Substitutions in an antibody Fv against a DUF1330 protein

The starting design is an antibody Fv modelled against a helical patch of a DUF1330 domain-containing protein from the Bacteroidota/Chlorobiota group.

Target: MKNYIITQFIFLNEGKEEDFLQYEEAVLPLLKNHNGLLRWRIRPDKENIIHPAGDEQPFEIHIVYFDSKDDFLAYKNDPERLKHTGLAESAVKKIILIESEGTNRNEK

Starting design: VH: EVQLVESGGGLIQPGGSLRLSCVVSGFTIRSYVMSWIRQAPGKGLEWVSVILFGDITYYADSVKGRFTISRDSSQNTLYLQMNSLRAEDTAVYYCARVSGSFNAWGQGTLVTVSS VL: DIQMTQSPSPLSASVGDRVTITCQASQDIKNTFNWYQQKPGKAPKLLIHDEDLLQAGVPSRFSGSGSGTDFTFTISSLQPEDIATYYCQQWGPYSFTFGGGTKVEIK

Predicted complex (target, then binder):
């Protein structure tokens, strides 16, 4: 069913947390219009990142499931989402984005 | 520093073809919506084409079917293939980065379509 | 398609004058509305995005306002370096429309 997975590590410019949260409030609700499901939205504390990949800490980590890559692209290109690109550009320092395919399974 | 540099303009006869290039630096072209805008001599700005995420494309009616926007992410380059050129296509062609607006522009390249 | 009518064009004013440029759309604008400056021989430059938000590094004498079909761009005190053509622009779904431009000249 949902087999196209987007994992994002989101790093913000200093002092831009509220701007980013405003952006998320506008665009995350659009996921449901494109067969998208925000599976995990994680805000890590620095002390709980045991093996950081570098000097910077992500502000949030998102794992989003879509039914297909076409659905992900339709979300990215949604005109309502594109209106807010300026706010995201101002707030976001960088994103590490991983695209993958798979079946969601519970394993022990 | 964000930079966009167009090239490939020149003089061409009606019915001819040209390909414009726009080499970008300071950002990854795949990470942005990109556009071409043109300006005929002494005239205003006219949007020409846009390329969205996943290389989905749209065109102004005046160029639809004749122009093709594309990009090569490995070369950080945007292209505009212009076929069946007409006198009214004479303009300076700008590439621009799209982020809710056209927030970064190149200096433009002149295309002149004349007999 | 949405047509954008800019006025006045051209506009002549003295240094220190308040300059007002209007842009009228043929339909209600439901998307972002932007203003650009183009100096002679140069590429356009974004001044104002989302109707009234100044781009970084743009002097505070520039401002924008409006909604629906009527949008206004203002220079509170015209400076010599403000000689340029100003364009409004609306964002449509996957398309864009510019106004015809307003050339601002000193005296």
């Amino acid at each position: 069913m949902k087999n196209y997975i987007i994992t994002q590590f989101i790093f913000l410019n200093e002092g831009k947390e509220e701007d980013f949260l405003q952006y998320e409030e506008a665009v995350l609700p659009l996921l449901k219009n494109h067969n998208g499901l925000l599976r995990w939205r994680i805000r890590p504390d620095k002390e709980n990142i045991i093996h950081p990949a570098g000097d910077e800490q992500p502000f949030e980590i998102h794992i989003v499931y879509f039914d297909s890559k076409d659905d992900f692209l339709a979300y990215k290109n949604d005109p309502e989402r594109l209106k807010h690109t300026g706010l995201a550009e101002s707030a976001v320092k960088k994103i590490i984005l991983i695209e993958s395919e798979g079946t969601n399974r519970n394993e022990k | 520093e964000v930079q966009l540099v167009e090239s490939g303009g020149g003089l061409i006869q009606p019915g001819g073809s040209l390909r414009l290039s726009c080499v970008v630096s300071g950002f990854t072209i795949r990470s942005y919506v990109m556009s071409w805008i043109r300006q005929a001599p002494g005239k205003g700005l006219e949007w020409v084409s846009v390329i969205l995420f996943g290389d989905i494309t749209y065109y102004a009616d005046s160029v639809k079917g004749r122009f093709t926007i594309s990009r090569d992410s490995s070369q950080n380059t945007l292209y505009l293939q212009m076929n069946s050129l007409r006198a009214e296509d004479t303009a300076v062609y700008y590439c621009a980065r799209v982020s809710g607006s056209f927030n970064a522009w190149g200096q433009g390249t002149l295309v002149t379509v004349s007999s | 398609d949405i047509q954008m009518t800019q006025s006045p064009s051209p506009l002549s004013a003295s240094v220190g004058d308040r300059v007002t440029i209007t842009c009228q759309a043929s339909q209600d604008i439901k998307n972002t509305f932007n203003w650009y400056q183009q100096k002679p021989g140069k590429a356009p430059k974004l001044l104002i995005h989302d109707e009234d938000l100044l781009q970084a590094g743009v002097p505070s004498r520039f401002s924008g306002s409006g909604s629906g079909t009527d949008f206004t761009f203002t220079i509170s005190s015209l400076q010599p370096e403000d000689i340029a053509t100003y364009y409004c622009q609306q964002w449509g779904p996957y398309s864009f429309t510019f106004g015809g431009g307003t050339k601002v000249e000193i005296k």

H: and L: mark the binder's heavy and light chains, each numbered sequentially, and unprefixed residues are the target's. H:L52 rests on N77, while H:F53 lies against K76, N77 and L82 and makes a backbone hydrogen bond to N77. H:R97 forms a salt bridge with E89, which also hydrogen-bonds to H:S99 and H:N103. L:K30 and L:T32 meet K83, L:W91 covers L82, and L:Y94 reaches P79 and the N77 backbone.

Every structure here, and every gain, loss or tie, is a computed estimate and not a measurement. Each design is built on and compared with the template, the best so far, which changes only where stated.

Q: H:Y32 grazes E89, H:L52 rests on N77, and H:I56 brushes N77. True or false: H:Y32→K, H:L52→I and H:I56→L together would boost predicted affinity.

A: False; predicted affinity falls sharply. No reliable pose emerges, so there are no contacts to explain the loss.

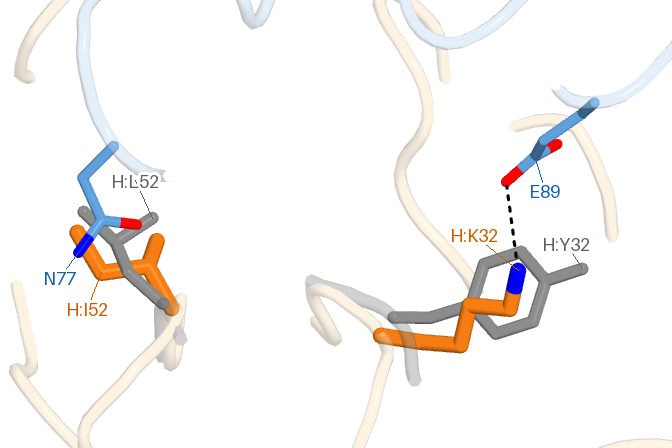
H:Y32→K and H:L52→I near N77 and E89, with old side chains gray, new ones orange and target residues blue. Dashes in these pictures mark polar contacts in a single prediction; the discussion ignores those that don't recur across predictions.

Q: H:Y32 grazes E89, and L:T32 leans on K83. Do H:Y32→H and L:T32→S weaken modelled binding?

A: No, it looks about the same. Histidine hydrogen-bonds to E89, while the smaller serine hardly reaches K83. Gain and loss may cancel.

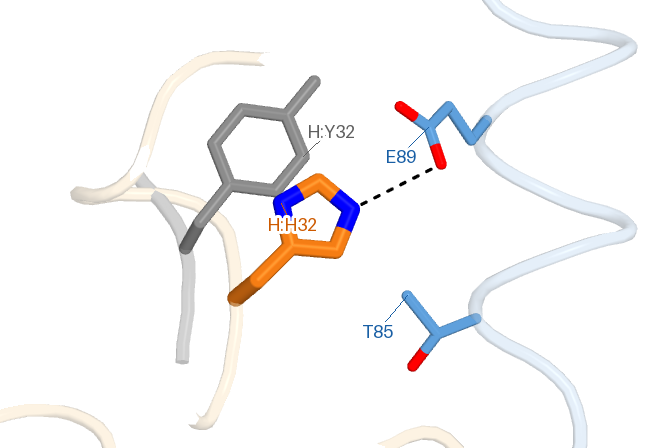
H:Y32→H with T85 and E89.

Q: H:N103 hydrogen-bonds to E89, and L:L53 has no lasting target contact. With H:N103→D and L:L53→K, is predicted binding tightened or loosened?

A: Tightened, by the look of it, and this design becomes the template. Neither new residue steadily touches the target, so the contacts leave the gain unexplained.

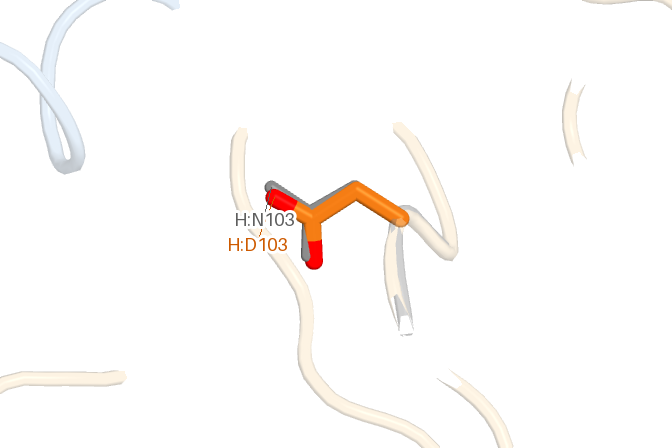
H:N103→D, with the old binder laid onto the new pose and no target residue close enough to draw.

Q: In this template H:L52 rests on N77, H:G54 skims L73, and L:D50 lies against K83 in a salt bridge. Give a verdict on H:L52→Y, H:G54→W and L:D50→Q: tighter, looser or the same predicted binding?

A: Looser. Tyrosine touches N77 and L82, and tryptophan spreads over F72, L73, K76 and L97, but neutral glutamine scarcely meets K83. The lost charge pair may outweigh the added packing, or the rings may fit poorly.

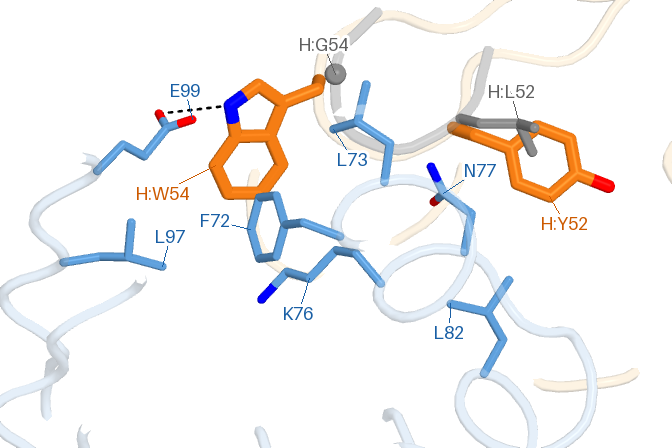
H:G54→W and H:L52→Y with F72, L73, K76, N77, L82, L97 and E99.

Q: H:F53 spans K76, N77 and L82, and L:D50 pairs with K83. If H:F53→L and L:D50→Q were adopted, would they be worth keeping for binding?

A: No, predicted binding declines steeply, and the pose moves. Leucine keeps the backbone bond to N77 but packs only against K76, and the salt bridge is gone. Loosening both sites at once probably lets the binder slip.

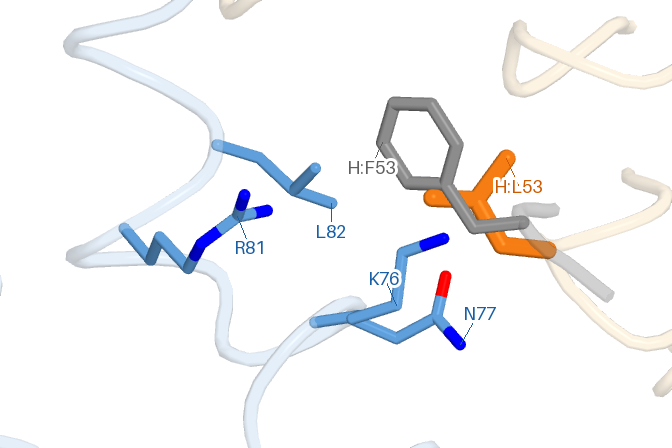
H:F53→L with K76, N77, R81 and L82.

Q: H:S99 now only brushes L82, K83 and T85, and L:N31 rests on P79. Do H:S99→A and L:N31→D make this a weaker binder in the model?

A: Yes, weaker. Alanine settles against T85, but aspartate sits near the like-charged E80. The pose shifts, and packing is lost between H:Y32 and E89, H:I56 and L73, and L:D50 and K83. Repulsion is a plausible contributor.

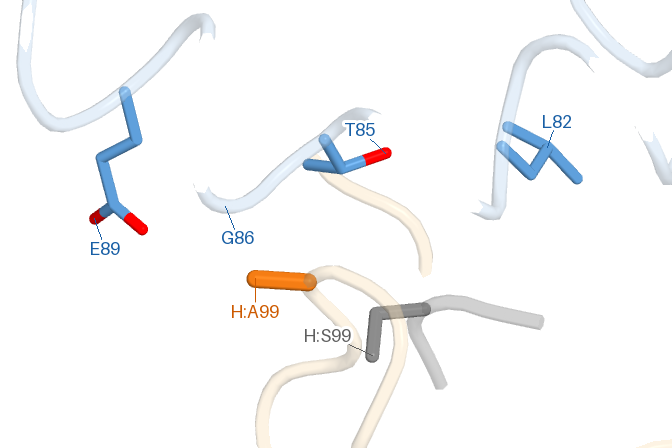
H:S99→A with L82, T85, G86 and E89.

Q: H:F53 covers K76, N77 and L82, H:S99 skims L82, K83 and T85, and L:T32 leans on K83. True or false: H:F53→Q, H:S99→M and L:T32→D would raise predicted affinity.

A: False; it drops heavily, and the model cannot place the binder with confidence. Ring loss, added bulk and a new charge are all possible causes.

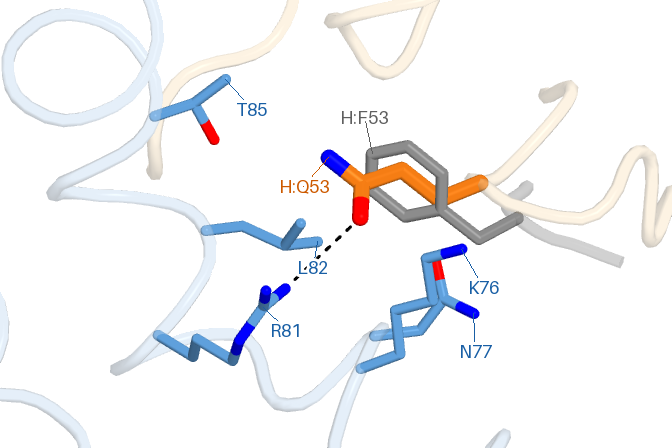
H:F53→Q with K76, N77, R81, L82 and T85.

Q: H:Y32 now lies against T85 and E89, and H:L52 against N77. Do H:Y32→N and H:L52→Q weaken predicted binding?

A: Yes, they do. Asparagine hydrogen-bonds to E89, and glutamine still touches N77. The small amide may be a poor replacement for the ring's broad contact, though either substitution could be responsible.

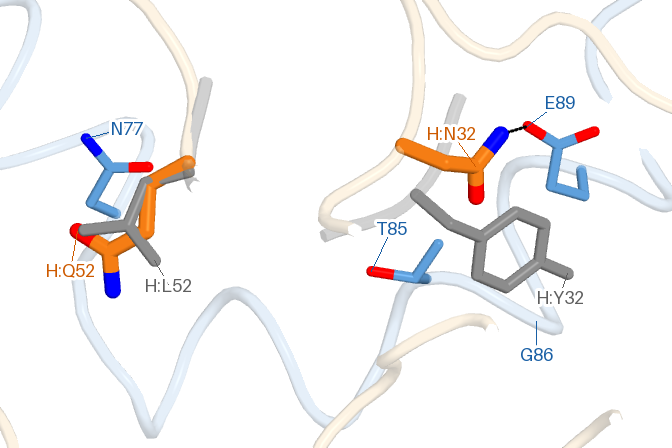
H:Y32→N and H:L52→Q with N77, T85, G86 and E89.

Q: H:V33 touches L82, and L:T32 touches K83. With H:V33→P and L:T32→N, is modelled binding tightened or loosened?

A: Seemingly neither. Proline keeps the nonpolar contact with L82. The new asparagine hydrogen-bonds to K83, as does L:N31, which leaves P79. Amide oxygens suit lysine, but here the exchange brings no clear net gain.

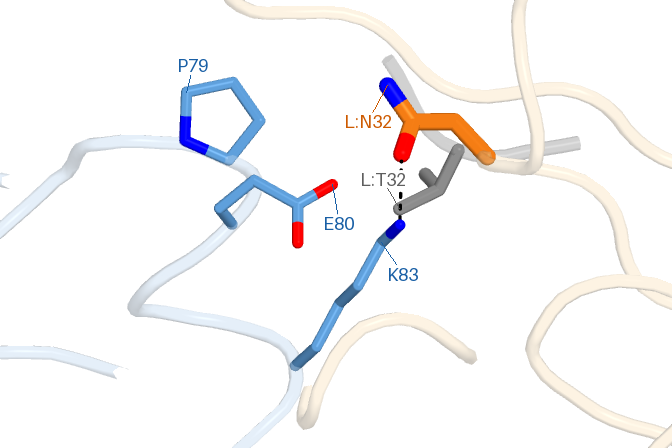
L:T32→N with P79, E80 and K83.

Q: H:Y32 rests on T85 and E89, and L:N31 on P79. Give a verdict on H:Y32→L and L:N31→W: tighter, looser or the same in the model?

A: Looser. Tryptophan stays on P79, but leucine makes no lasting contact and L:T32 comes off K83, although H:F27 now meets E89. Lacking both ring and polar group, leucine seems ill suited beside this glutamate.

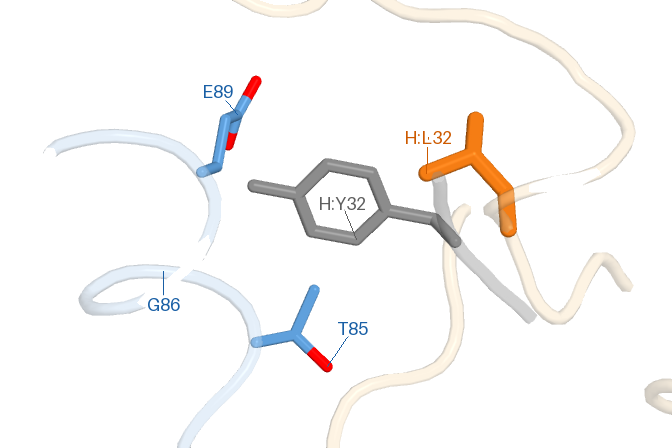
H:Y32→L with T85, G86 and E89.

Q: H:S31 grazes T85 and E89, H:L52 rests on N77, and L:W91 covers P79 and L82. Would H:S31→W, H:L52→I and L:W91→I be worth keeping for binding?

A: No, predicted binding declines. The new tryptophan reaches A88, E89 and V92, and H:I52 stays on N77, but L:I91 loses the target and H:I56 leaves L73. Packing at the rim apparently fails to repay those losses.

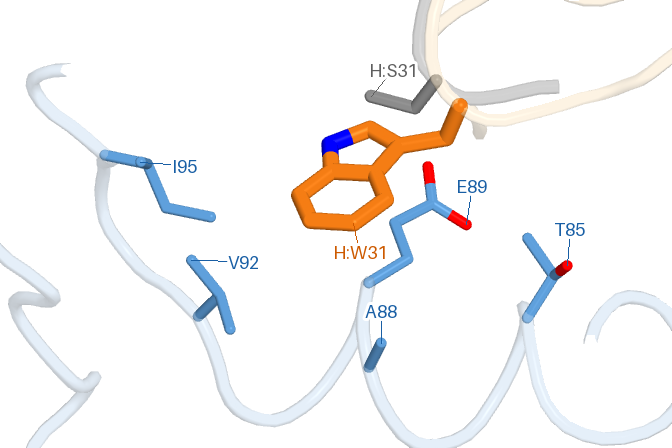
H:S31→W with T85, A88, E89, V92 and I95.

Q: H:F53 lies across K76, N77 and L82, and L:T32 meets K83. Do H:F53→S and L:T32→H make this a weaker predicted binder?

A: Yes, far weaker. Serine retains only the K76 contact and the backbone bond to N77. Histidine touches E80 and K83 and hydrogen-bonds to E80, but the pose moves, breaking the L:D50 salt bridge and taking L:N31 off P79. Serine is probably too small to stand in for the ring.

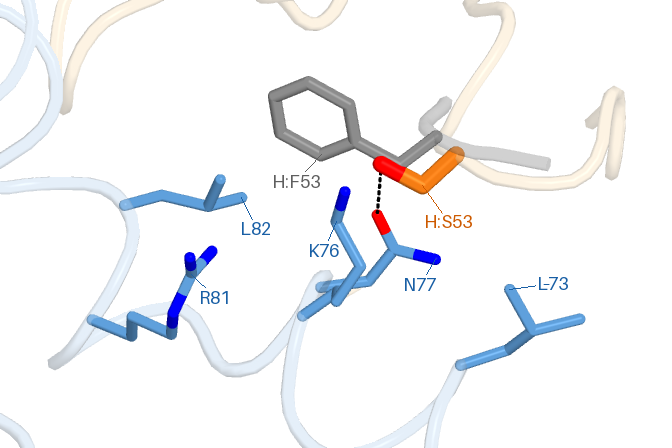
H:F53→S with L73, K76, N77, R81 and L82.

Q: H:S99 lightly touches L82, K83 and T85, and L:T32 rests on K83. True or false: H:S99→W and L:T32→D would boost computed affinity.

A: False; it plunges, leaving no trustworthy pose. Tryptophan may crowd the helix, or aspartate may be repelled by E80. Both designs with L:T32→D also put a bulky residue at H:99, so the effects cannot be separated.

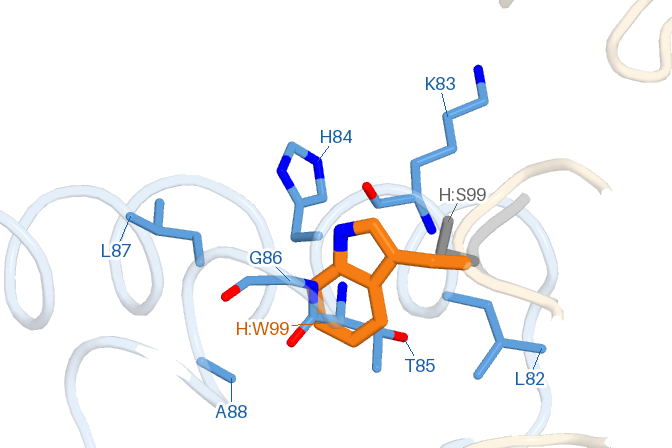
H:S99→W laid onto the template's pose, with L82, K83, H84, T85, G86, L87 and A88.

Q: H:F27 skims E89, and H:F53 spans K76, N77 and L82. Do H:F27→L and H:F53→L weaken modelled binding?

A: Yes. H:L27 has no lasting contact, and H:Y32 stops packing against E89. H:L53 holds K76 and N77, backbone bond included, but misses L82. Both rings may help seat their loops.

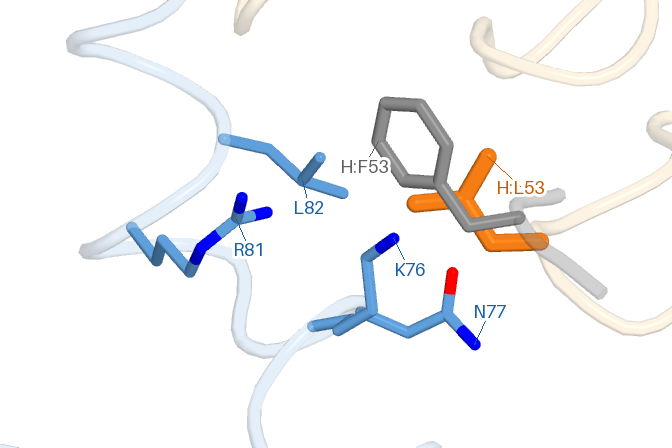
H:F53→L with K76, N77, R81 and L82.

Q: H:L52 touches N77, H:G54 grazes L73, and L:D50 pairs with K83. With H:L52→H, H:G54→M and L:D50→W, is predicted binding tightened or loosened?

A: Greatly loosened, and no dependable pose is found. Tryptophan cannot form the salt bridge, and the added bulk may interfere, but there are no contacts to confirm either idea.

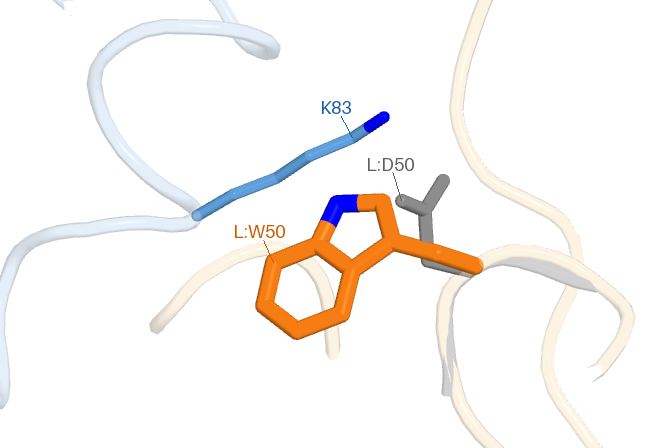
L:D50→W laid onto the template's pose, with K83.

Q: H:F53 covers K76, N77 and L82, and L:W91 covers P79 and L82. Give a verdict on H:F53→L and L:W91→V: tighter, looser or the same predicted binding?

A: Much looser. Leucine keeps all of phenylalanine's partners this time, and L:T32 gains a hydrogen bond to K83, but valine falls out of contact. As with isoleucine, a short branched side chain at L:91 seems unable to reach the nonpolar patch.

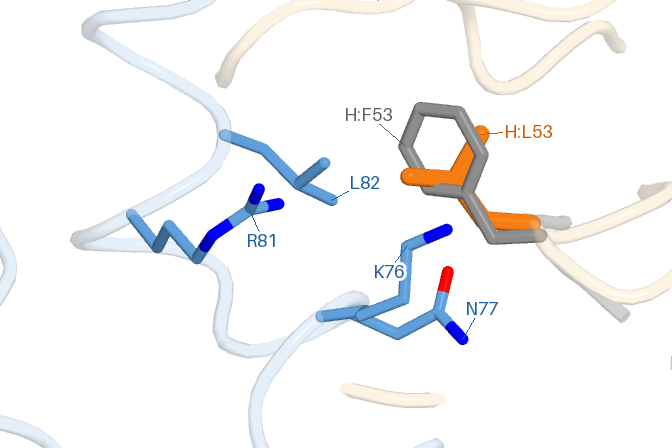
H:F53→L with K76, N77, R81 and L82.

Q: H:S99 brushes L82, K83 and T85, L:T32 leans on K83, and L:E51 has no lasting target contact. Would H:S99→N, L:T32→N and L:E51→A be worth keeping for binding?

A: Yes, predicted binding improves, and this design becomes the template. H:N99 hydrogen-bonds to the backbone of T85 and G86, and L:N32 to K83. L:N31 trades P79 for a bond to K83, H:Y32 gains G86, L:W91 gains K83, and L:A51 stays clear. Since L:T32→N was earlier part of a tie, the new backbone bonds are an appealing explanation, but no substitution is isolated.

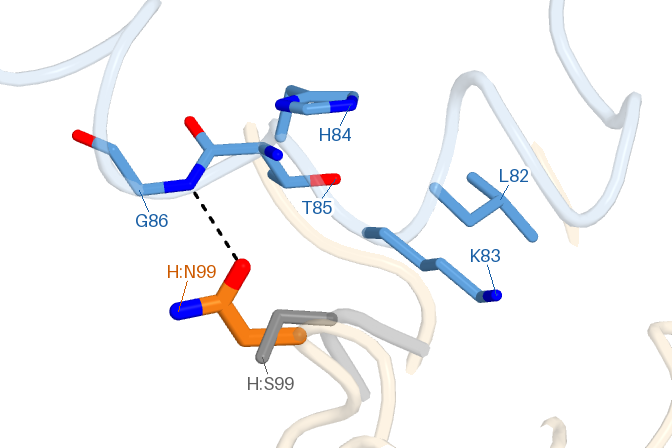
H:S99→N with L82, K83, H84, T85 and G86.

Q: H:G54 skims L73, and L:P93 rests on P79. Do H:G54→N and L:P93→R make this a weaker binder in the model?

A: Yes, far weaker. Asparagine touches L73 and hydrogen-bonds to K76, and L:Y94 gains packing against N77, but arginine hardly meets P79. The contacts do not explain so large a drop; glycine and proline may be needed to shape their loops.

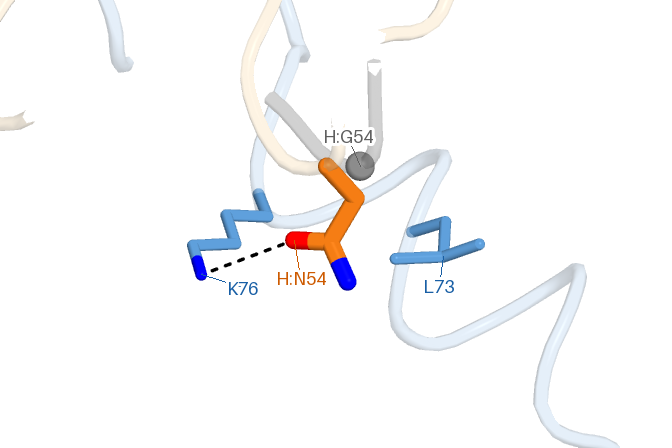
H:G54→N with L73 and K76.

The best design overall carries H:S99→N, H:N103→D, L:T32→N, L:E51→A and L:L53→K. It is predicted to bind far better than the start, with a confidently modelled interface.

Final design: VH: EVQLVESGGGLIQPGGSLRLSCVVSGFTIRSYVMSWIRQAPGKGLEWVSVILFGDITYYADSVKGRFTISRDSSQNTLYLQMNSLRAEDTAVYYCARVNGSFDAWGQGTLVTVSS VL: DIQMTQSPSPLSASVGDRVTITCQASQDIKNNFNWYQQKPGKAPKLLIHDADKLQAGVPSRFSGSGSGTDFTFTISSLQPEDIATYYCQQWGPYSFTFGGGTKVEIK

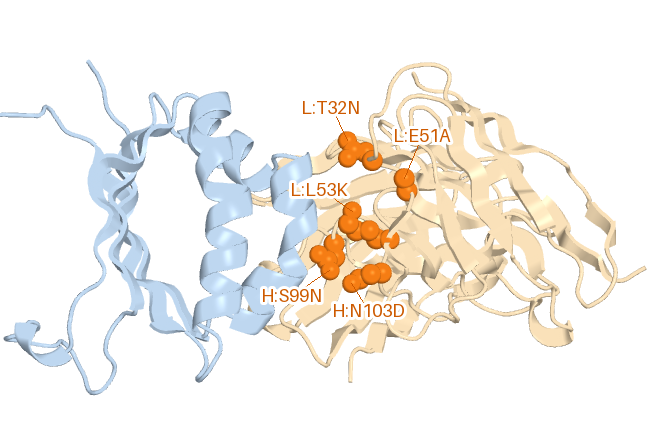
The final complex, with the target pale blue, the binder pale orange and side chains that differ from the start as orange spheres.

The predictions favor aromatic cover for the target's helical patch: phenylalanine at H:53 over K76, N77 and L82, tryptophan at L:91 over P79, L82 and K83, and tyrosine at H:32 over T85, G86 and E89, with a hydrogen bond to E89. Smaller nonpolar residues fill in, with H:V33 on L82, H:L52 on N77, H:I56 on L73 and L:P93 on P79.

They also favor compact polar partners. K83 takes a salt bridge from L:D50 and hydrogen bonds from asparagines at L:31 and L:32. The target's backbone bonds to H:N99 at T85 and G86, and to the H:G100 backbone at L82.

The predictions argue against removing the rings at H:53 and L:91, neutralizing L:D50, putting aspartate at L:31 or L:32, placing bulky nonpolar residues at H:99, and replacing H:G54 or L:P93. These substitutions always came in combinations, so individual blame is an inference, and new contacts alone do not ensure better predicted binding.